Reshaping a minibinder against a GntR family regulator

The target was a GntR family transcriptional regulator from Geomicrobium, possibly just one domain of it, with this sequence: MINIDPSSKEPIYRQIVTAFKEQVARGVLEQNEKIPSVRELSSQIVVNPNTISKAYQELEREGIIITVRGRGTFIAEQVVKEIVSKDIEEVKEKVKQLVLEGYYAGIEKEVMQDWVACYYNQFGGKS

The starting design was a helical minibinder of 64 residues: MTFDELMDKADNLQMEFTLLGGEEHIDEAYASLDEVMEIDKTKDKEGIERMIAYLEETVERLSQ

Structure prediction before any mutation:
């Protein structure tokens, strides 16, 4: 299920992209599974159809979905990502910001480490 | 083909157009989506058949 927070600072199309990627990482959406059309998804979640189209374009650019001519759009059988040093550095900066927020919230290091391990276990459905 | 089957076909073609056309054709893709949704509201069977023909031709052209 895709949950959209209209009050979030993150654009709605980005929230849709993140939700799909998380469902794929968790194994909820399987490779080669057909995804709903823009019209169908817009009836399931109250979101401007053009926003859904933008999210689908981003998912396709990132290799998460693929269009099969005459058949529709599906979760890619093999997710292919181009990893560049800039993307890795951006992840590192987000971890720093998360740790800083956790520090001021009183979250122990060991708790944060356990959370990281838990999420990797949830997202590694292919190992 | 039933109206619902025609709508499903149009949905698939409209999505294919959107993804294949990219930013260069994004305004036309948005317009086609708006028309597909209006056809669904009015149950315009002749309209959906014309939209399918248009989308098939457009996708074919962009695939070359």
């Amino acid at each position: 299920m895709i949950n959209i927070d209209p009050s979030s600072k993150e654009p709605i199309y980005r929230q849709i992209v993140t939700a799909f990627k998380e469902q794929v990482a968790r194994g909820v959406l399987e490779q080669n599974e057909k995804i709903p059309s823009v019209r169908e998804l817009s009836s399931q979640i109250v979101v401007n159809p053009n926003t859904i189209s933008k999210a689908y374009q981003e998912l396709e650019r990132e290799g998460i979905i693929i269009t099969v001519r005459g058949r529709g759009t599906f979760i890619a059988e093999q997710v292919v990502k181009e990893i560049v040093s800039k993307d890795i550095e951006e992840v590192k900066e987000k971890v720093k910001q998360l740790v800083l927020e956790g520090y001021y919230a009183g979250i122990e290091k060991e708790v944060m480490q356990d959370w990281v391990a838990c999420y990797y276990n949830q997202f590694g459905g292919k190992s | 083909m039933t109206f619902d089957e025609l709508m499903d076909k149009a949905d698939n073609l409209q999505m294919e157009f959107t993804l294949l056309g990219g930013e260069e054709h994004i305004d036309e893709a948005y317009a086609s989506l708006d028309e597909v949704m209006e056809i669904d509201k009015t149950k315009d069977k002749e309209g959906i058949e014309r939209m399918i023909a248009y989308l098939e031709e457009t996708v074919e052209r962009l695939s070359q």

The site on the target included a helical stretch from V38 to S43, preceded by S37 in a loop, and helical residues from P49 to E60. Beside these lay strand and loop residues from T67 to T73. The binder's first helix reached from target R39 across to Y56, E60 and R69, while its second helix met target V38, R39, P49 and N50.

All structures and effects on binding below were computed, and none was measured. Each mutant was built on the best design so far, the current lead, and compared with it. Changes always refer to binder residues.

The binder carrying D11E was predicted to bind less well than the starting design. D11, in the first helix, had rested against target S37 and R39 and formed a salt bridge with R39, close to the negative charge of target E40. The mutant could not be placed reliably on the target. Glutamate keeps the charge but adds a carbon, so the acid's reach probably mattered.

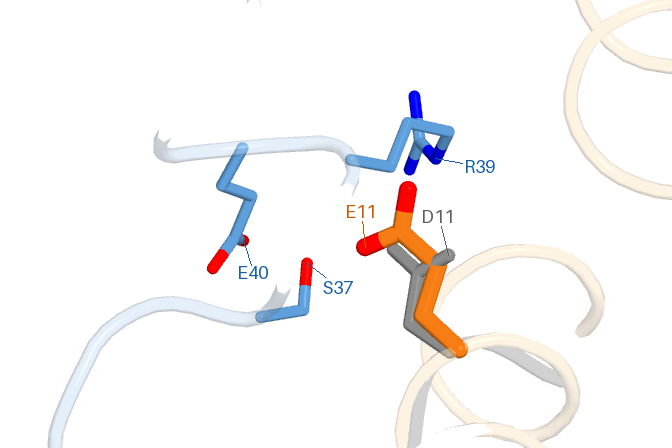
D11E laid onto the earlier pose near target S37, R39 and E40, with the old side chain gray, the new one orange and target residues blue. The close-ups each come from a single predicted structure, whose polar contacts are dashed; the text goes by what most predictions agree on, which may be fewer bonds.

When M7W was introduced, predicted binding weakened. M7, a turn earlier in the same helix, had lain against target R39, and the mutant's position on the target was uncertain. Tryptophan often stacks well on arginine, but its rigid rings may have fitted this spot less easily than a flexible methionine.

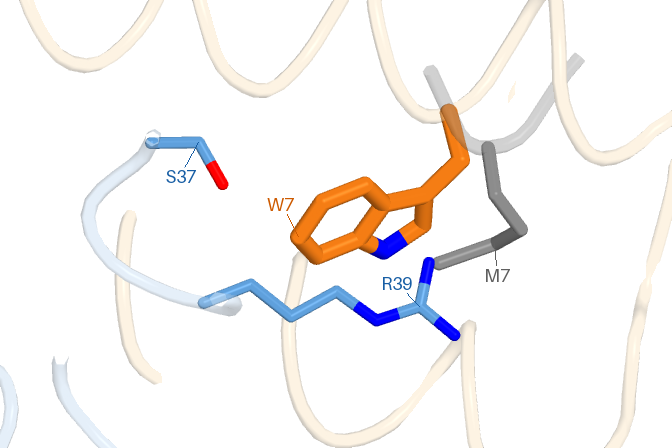
M7W beside target S37 and R39.

Taken on its own, D11Y appeared to disfavor binding in the model. Tyrosine removed the charge that had paired with target R39, and no dependable binding arrangement emerged. Together with D11E, this suggested that the position needed a side chain both short and acidic.

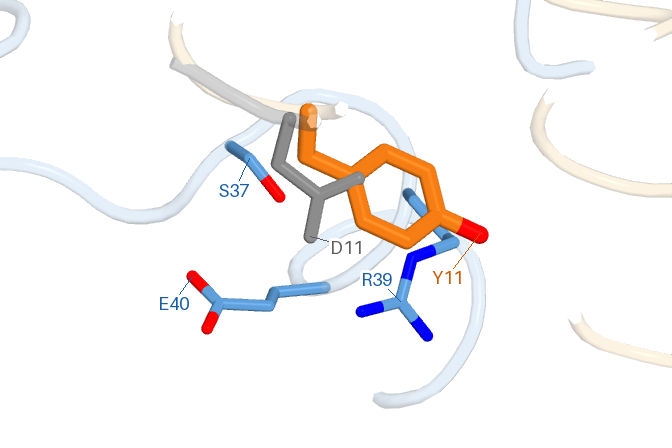
D11Y laid onto the earlier pose near target S37, R39 and E40.

The D8R mutant fell short of the starting design in predicted binding. D8, in the first helix, had sat near target E40, so reversing its charge might have relieved a repulsion. However, the mutant had no well-defined placement. Target R39 was also nearby and may have made a positive side chain unwelcome.

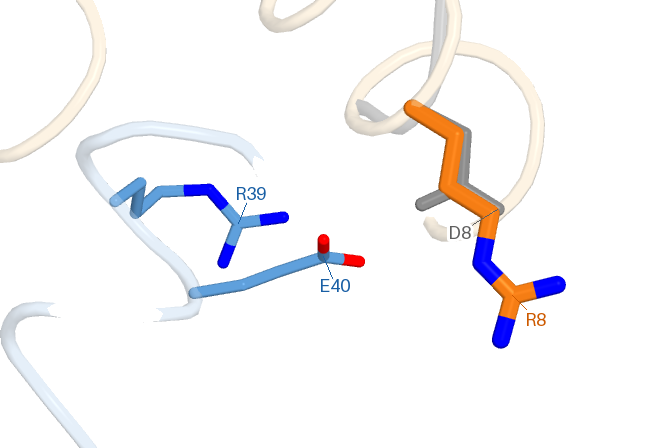
D8R laid onto the earlier pose near target R39 and E40.

With L19F introduced, predicted binding improved greatly, and this mutant became the current lead. L19, farther along the first helix, had touched target Y56, Q57 and E60. Phenylalanine kept those neighbors and also reached target I65 and T67, plausibly burying more surface. Elsewhere, binder D8 gained a salt bridge with target R39, and binder D11 gained a hydrogen bond to target S37 while easing away from E40. Binder M15 traded target T73 for V38. Some of the benefit may therefore have come from the whole helix settling differently.

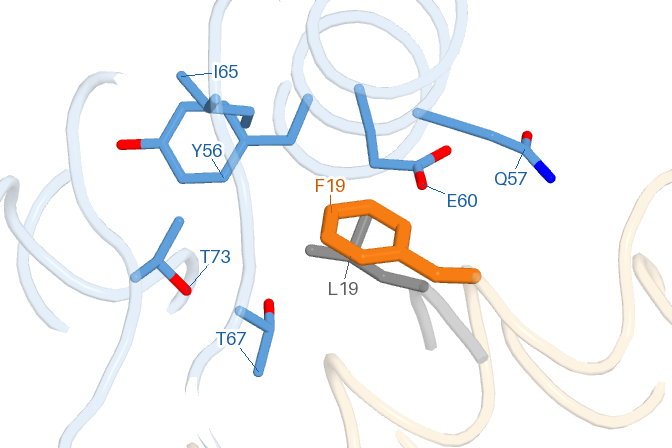
L19F among target Y56, Q57, E60, I65, T67 and T73.

By itself, L33R appeared strongly unfavorable for predicted binding. L33, in the second helix, had nestled against target V38, P49 and N50. With arginine, the model found no convincing way to seat the binder. This largely nonpolar patch probably offered little to repay the cost of burying a charge.

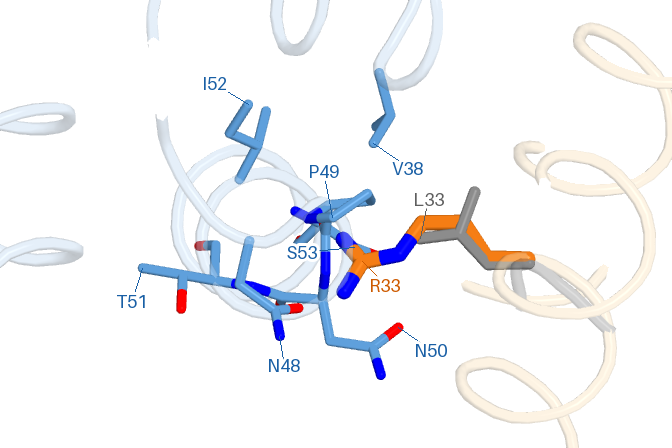
L33R laid onto the earlier pose near target V38, P49, N50 and their neighbors.

The binder carrying M7E was predicted to perform far below the current lead. An acid beside target R39 could in principle have formed a salt bridge, yet the complex became uncertain. Since tryptophan had also fared poorly here, R39 seemed to prefer a slim, nonpolar partner at this position.

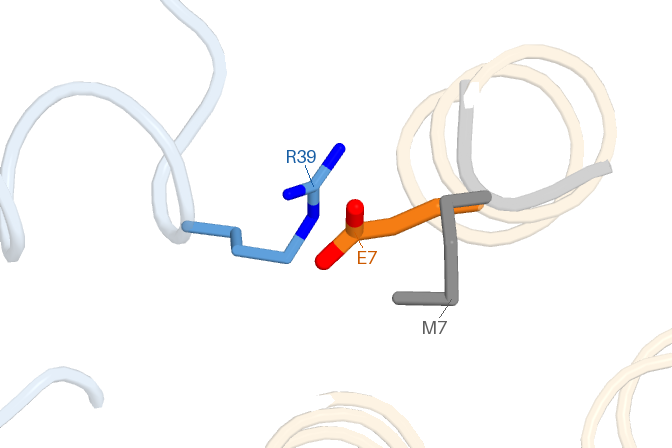
M7E laid onto the earlier pose near target R39.

Introducing E16K weakened predicted binding sharply. E16, in the first helix, had formed a salt bridge with target R69, and the mutant could not be positioned with any certainty. Lysine likely turned that attraction into repulsion.

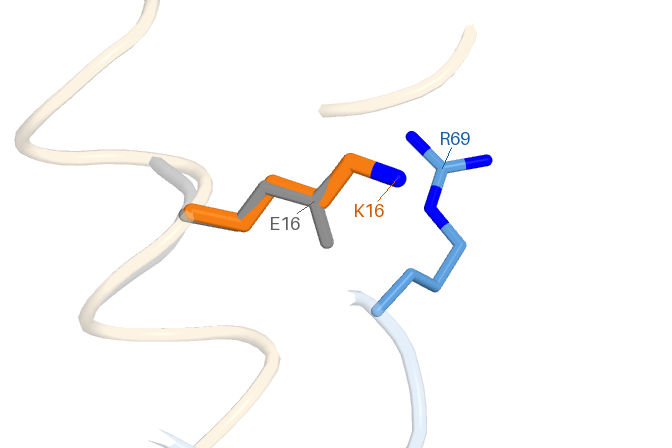
E16K laid onto the earlier pose near target R69.

On its own, L33F appeared to disfavor binding heavily in the model. The ring kept leucine's contacts with target V38 and P49 but met S53 in place of N50. Binder D34 lost its hydrogen bond to target N50, binder M37 left target P49, and binder D11 again approached target E40. The bulkier side chain may have displaced the second helix. With L33R, this pointed to a need for modest size as well as nonpolar character.

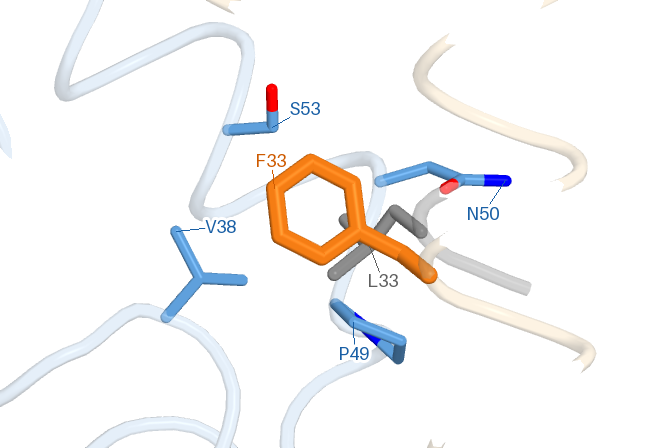
L33F among target V38, P49, N50 and S53.

The M37F mutant roughly matched the current lead in predicted binding and was not carried forward. M37, in the second helix, had touched target R39 and P49, and phenylalanine added S42. Meanwhile, target N50 lost its contact with binder L33 and its hydrogen bond with binder D34. The gain and losses may have canceled.

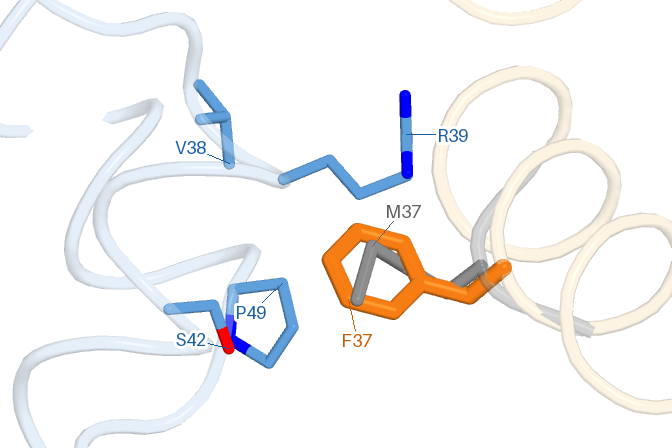
M37F among target V38, R39, S42 and P49.

When M15W was introduced, predicted binding improved, and the mutant became the current lead, retaining F19. M15, in the first helix, had lain against target V38 and Y56. Tryptophan kept both, extended to Q57 and T67, and formed a hydrogen bond to T67. Its broad rings and hydrogen-donating nitrogen seemed well suited to this partly polar surface. Binder E16 gained a hydrogen bond to the backbone of target G70, and binder Y30 gained one to target Q57, although binder D11 moved near target E40 again. Binder F19 withdrew from target Y56, Q57 and T67, all now touched by W15.

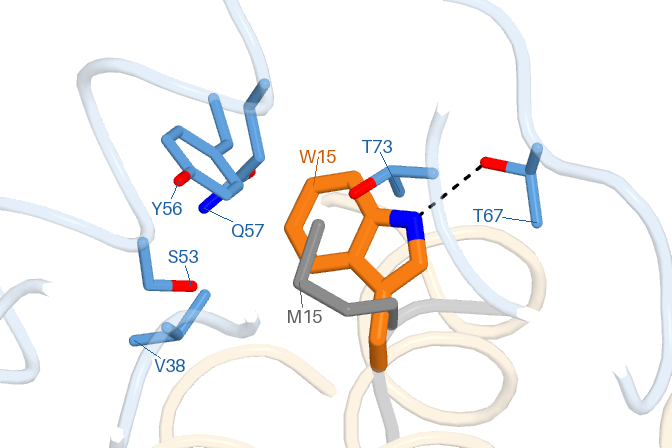
M15W among target V38, S53, Y56, Q57, T67 and T73.

Taken alone, N12L appeared to work strongly against predicted binding. N12, in the first helix, had formed a hydrogen bond to the backbone of G70 in the target's loop. Leucine's side chain cannot make such a bond, which may explain why the mutant had no trustworthy placement.

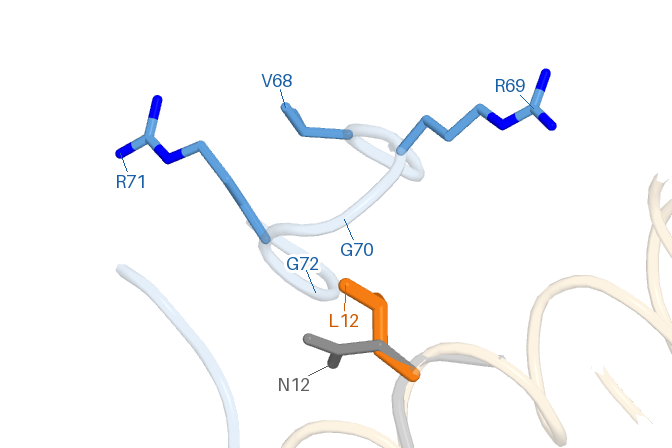
N12L laid onto the earlier pose near target V68, R69, G70, R71 and G72.

The binder carrying I26T underperformed the current lead in predicted binding. I26, in the second helix, had only grazed target Q57, and threonine made no consistent contact with the target. So small a difference hardly explained the result. Isoleucine may instead have helped support the binder's own helices.

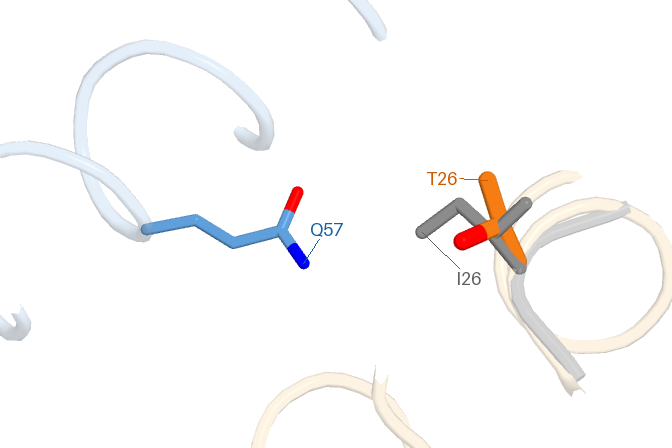
I26T beside target Q57.

With W15Y introduced, predicted binding dropped steeply. Tyrosine still touched target Y56 and T67 but lost V38 and Q57, and its hydrogen bond went to E60 instead of T67. The hydrogen bonds from binder E16 to target G70 and from binder Y30 to target Q57 disappeared too. An aromatic ring alone was apparently not enough, and tryptophan's particular shape seemed to matter.

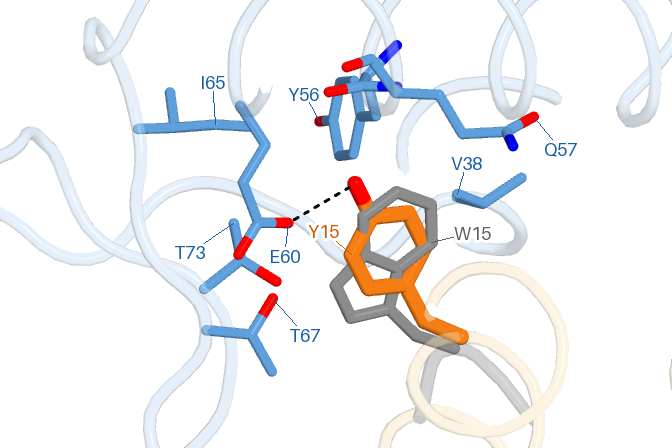
W15Y among target V38, Y56, Q57, E60, I65, T67 and T73.

As a single change, N12D appeared highly unfavorable for binding in the model. Aspartate merely brushed target G70, R71 and G72, and neither it nor binder E16 kept a hydrogen bond to the G70 backbone. Aspartate has nearly asparagine's shape but lacks its hydrogen-donating amide, suggesting that N12 had served as a donor to the backbone carbonyl.

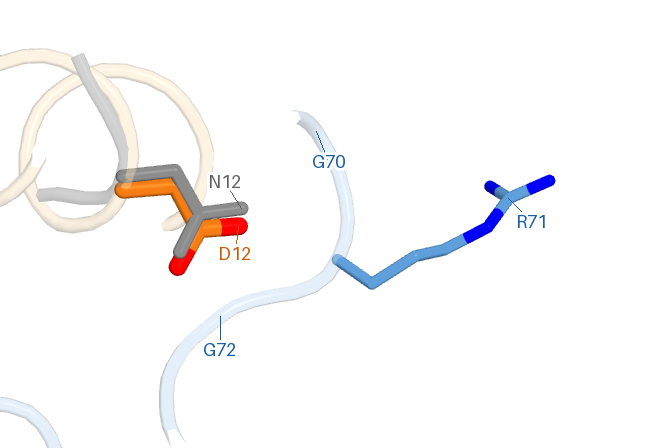
N12D beside target G70, R71 and G72.

The F19I mutant was predicted to outperform the current lead and took its place. Since the arrival of W15, F19 had touched only target E60, and isoleucine did the same, so the contacts did not explain the gain. Possibly the large ring had been useful beside M15, whereas a smaller side chain fitted better beside W15. A position's preference can depend on its neighbors.

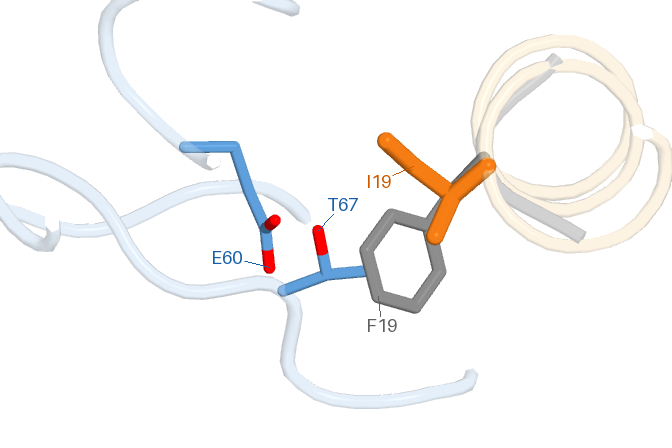
F19I beside target E60 and T67.

Introducing N12K made predicted binding much weaker. N12's hydrogen bond to target G70 gave way to a complex that could not be modelled reliably. Lysine can donate hydrogen bonds, but it is long and positive, and this target loop already carried R69 and R71. Like the leucine and aspartate mutants, this one suggested a need for a short, neutral amide.

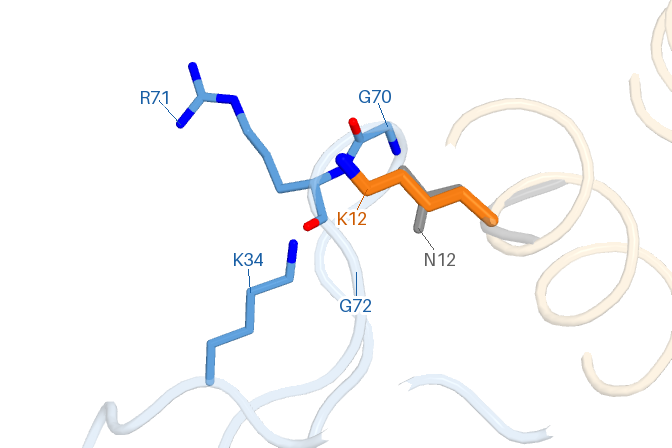
N12K laid onto the earlier pose near target K34, G70, R71 and G72.

The best design overall was the F19I mutant, which differed from the start by M15W and L19I. It was predicted to bind far better than the starting design, with a confidently modelled interface, and had this sequence: MTFDELMDKADNLQWEFTILGGEEHIDEAYASLDEVMEIDKTKDKEGIERMIAYLEETVERLSQ

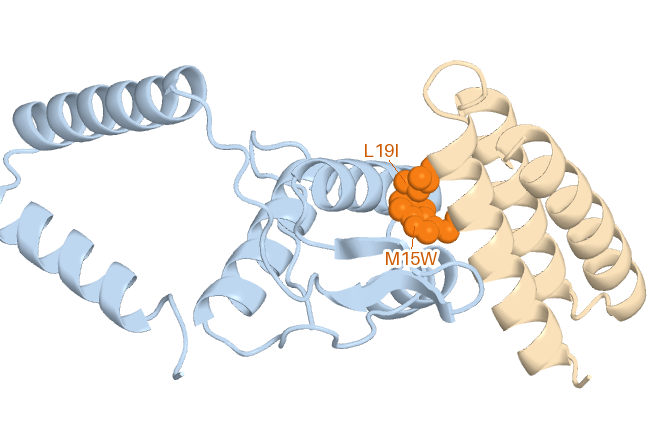
The final complex, with the target pale blue, the binder pale orange and the side chains that differ from the start as orange spheres.

Taken together, the predictions favored a binder whose first helix carried much of the interface. At its center they favored tryptophan at position 15, covering target V38, Y56, Q57 and T67 and hydrogen bonding to T67. Beside that tryptophan, isoleucine was preferred to phenylalanine at position 19. Around target R39, they favored a flexible, nonpolar M7 and the short acids D8 and D11, despite nearby target E40, with binder D40 adding a salt bridge that was never tested. The target's loop called for binder N12's amide at the G70 backbone and binder E16's acid at R69.

On the second helix, the predictions favored a compact, nonpolar L33 against target V38 and P49 and isoleucine over threonine at position 26, while position 37 accepted methionine or phenylalanine. They argued against positive charges at binder positions 8, 12, 16 and 33, extra bulk at 7, 11 and 33, an acid at 7 or 12, leucine at 12, and tyrosine in place of W15.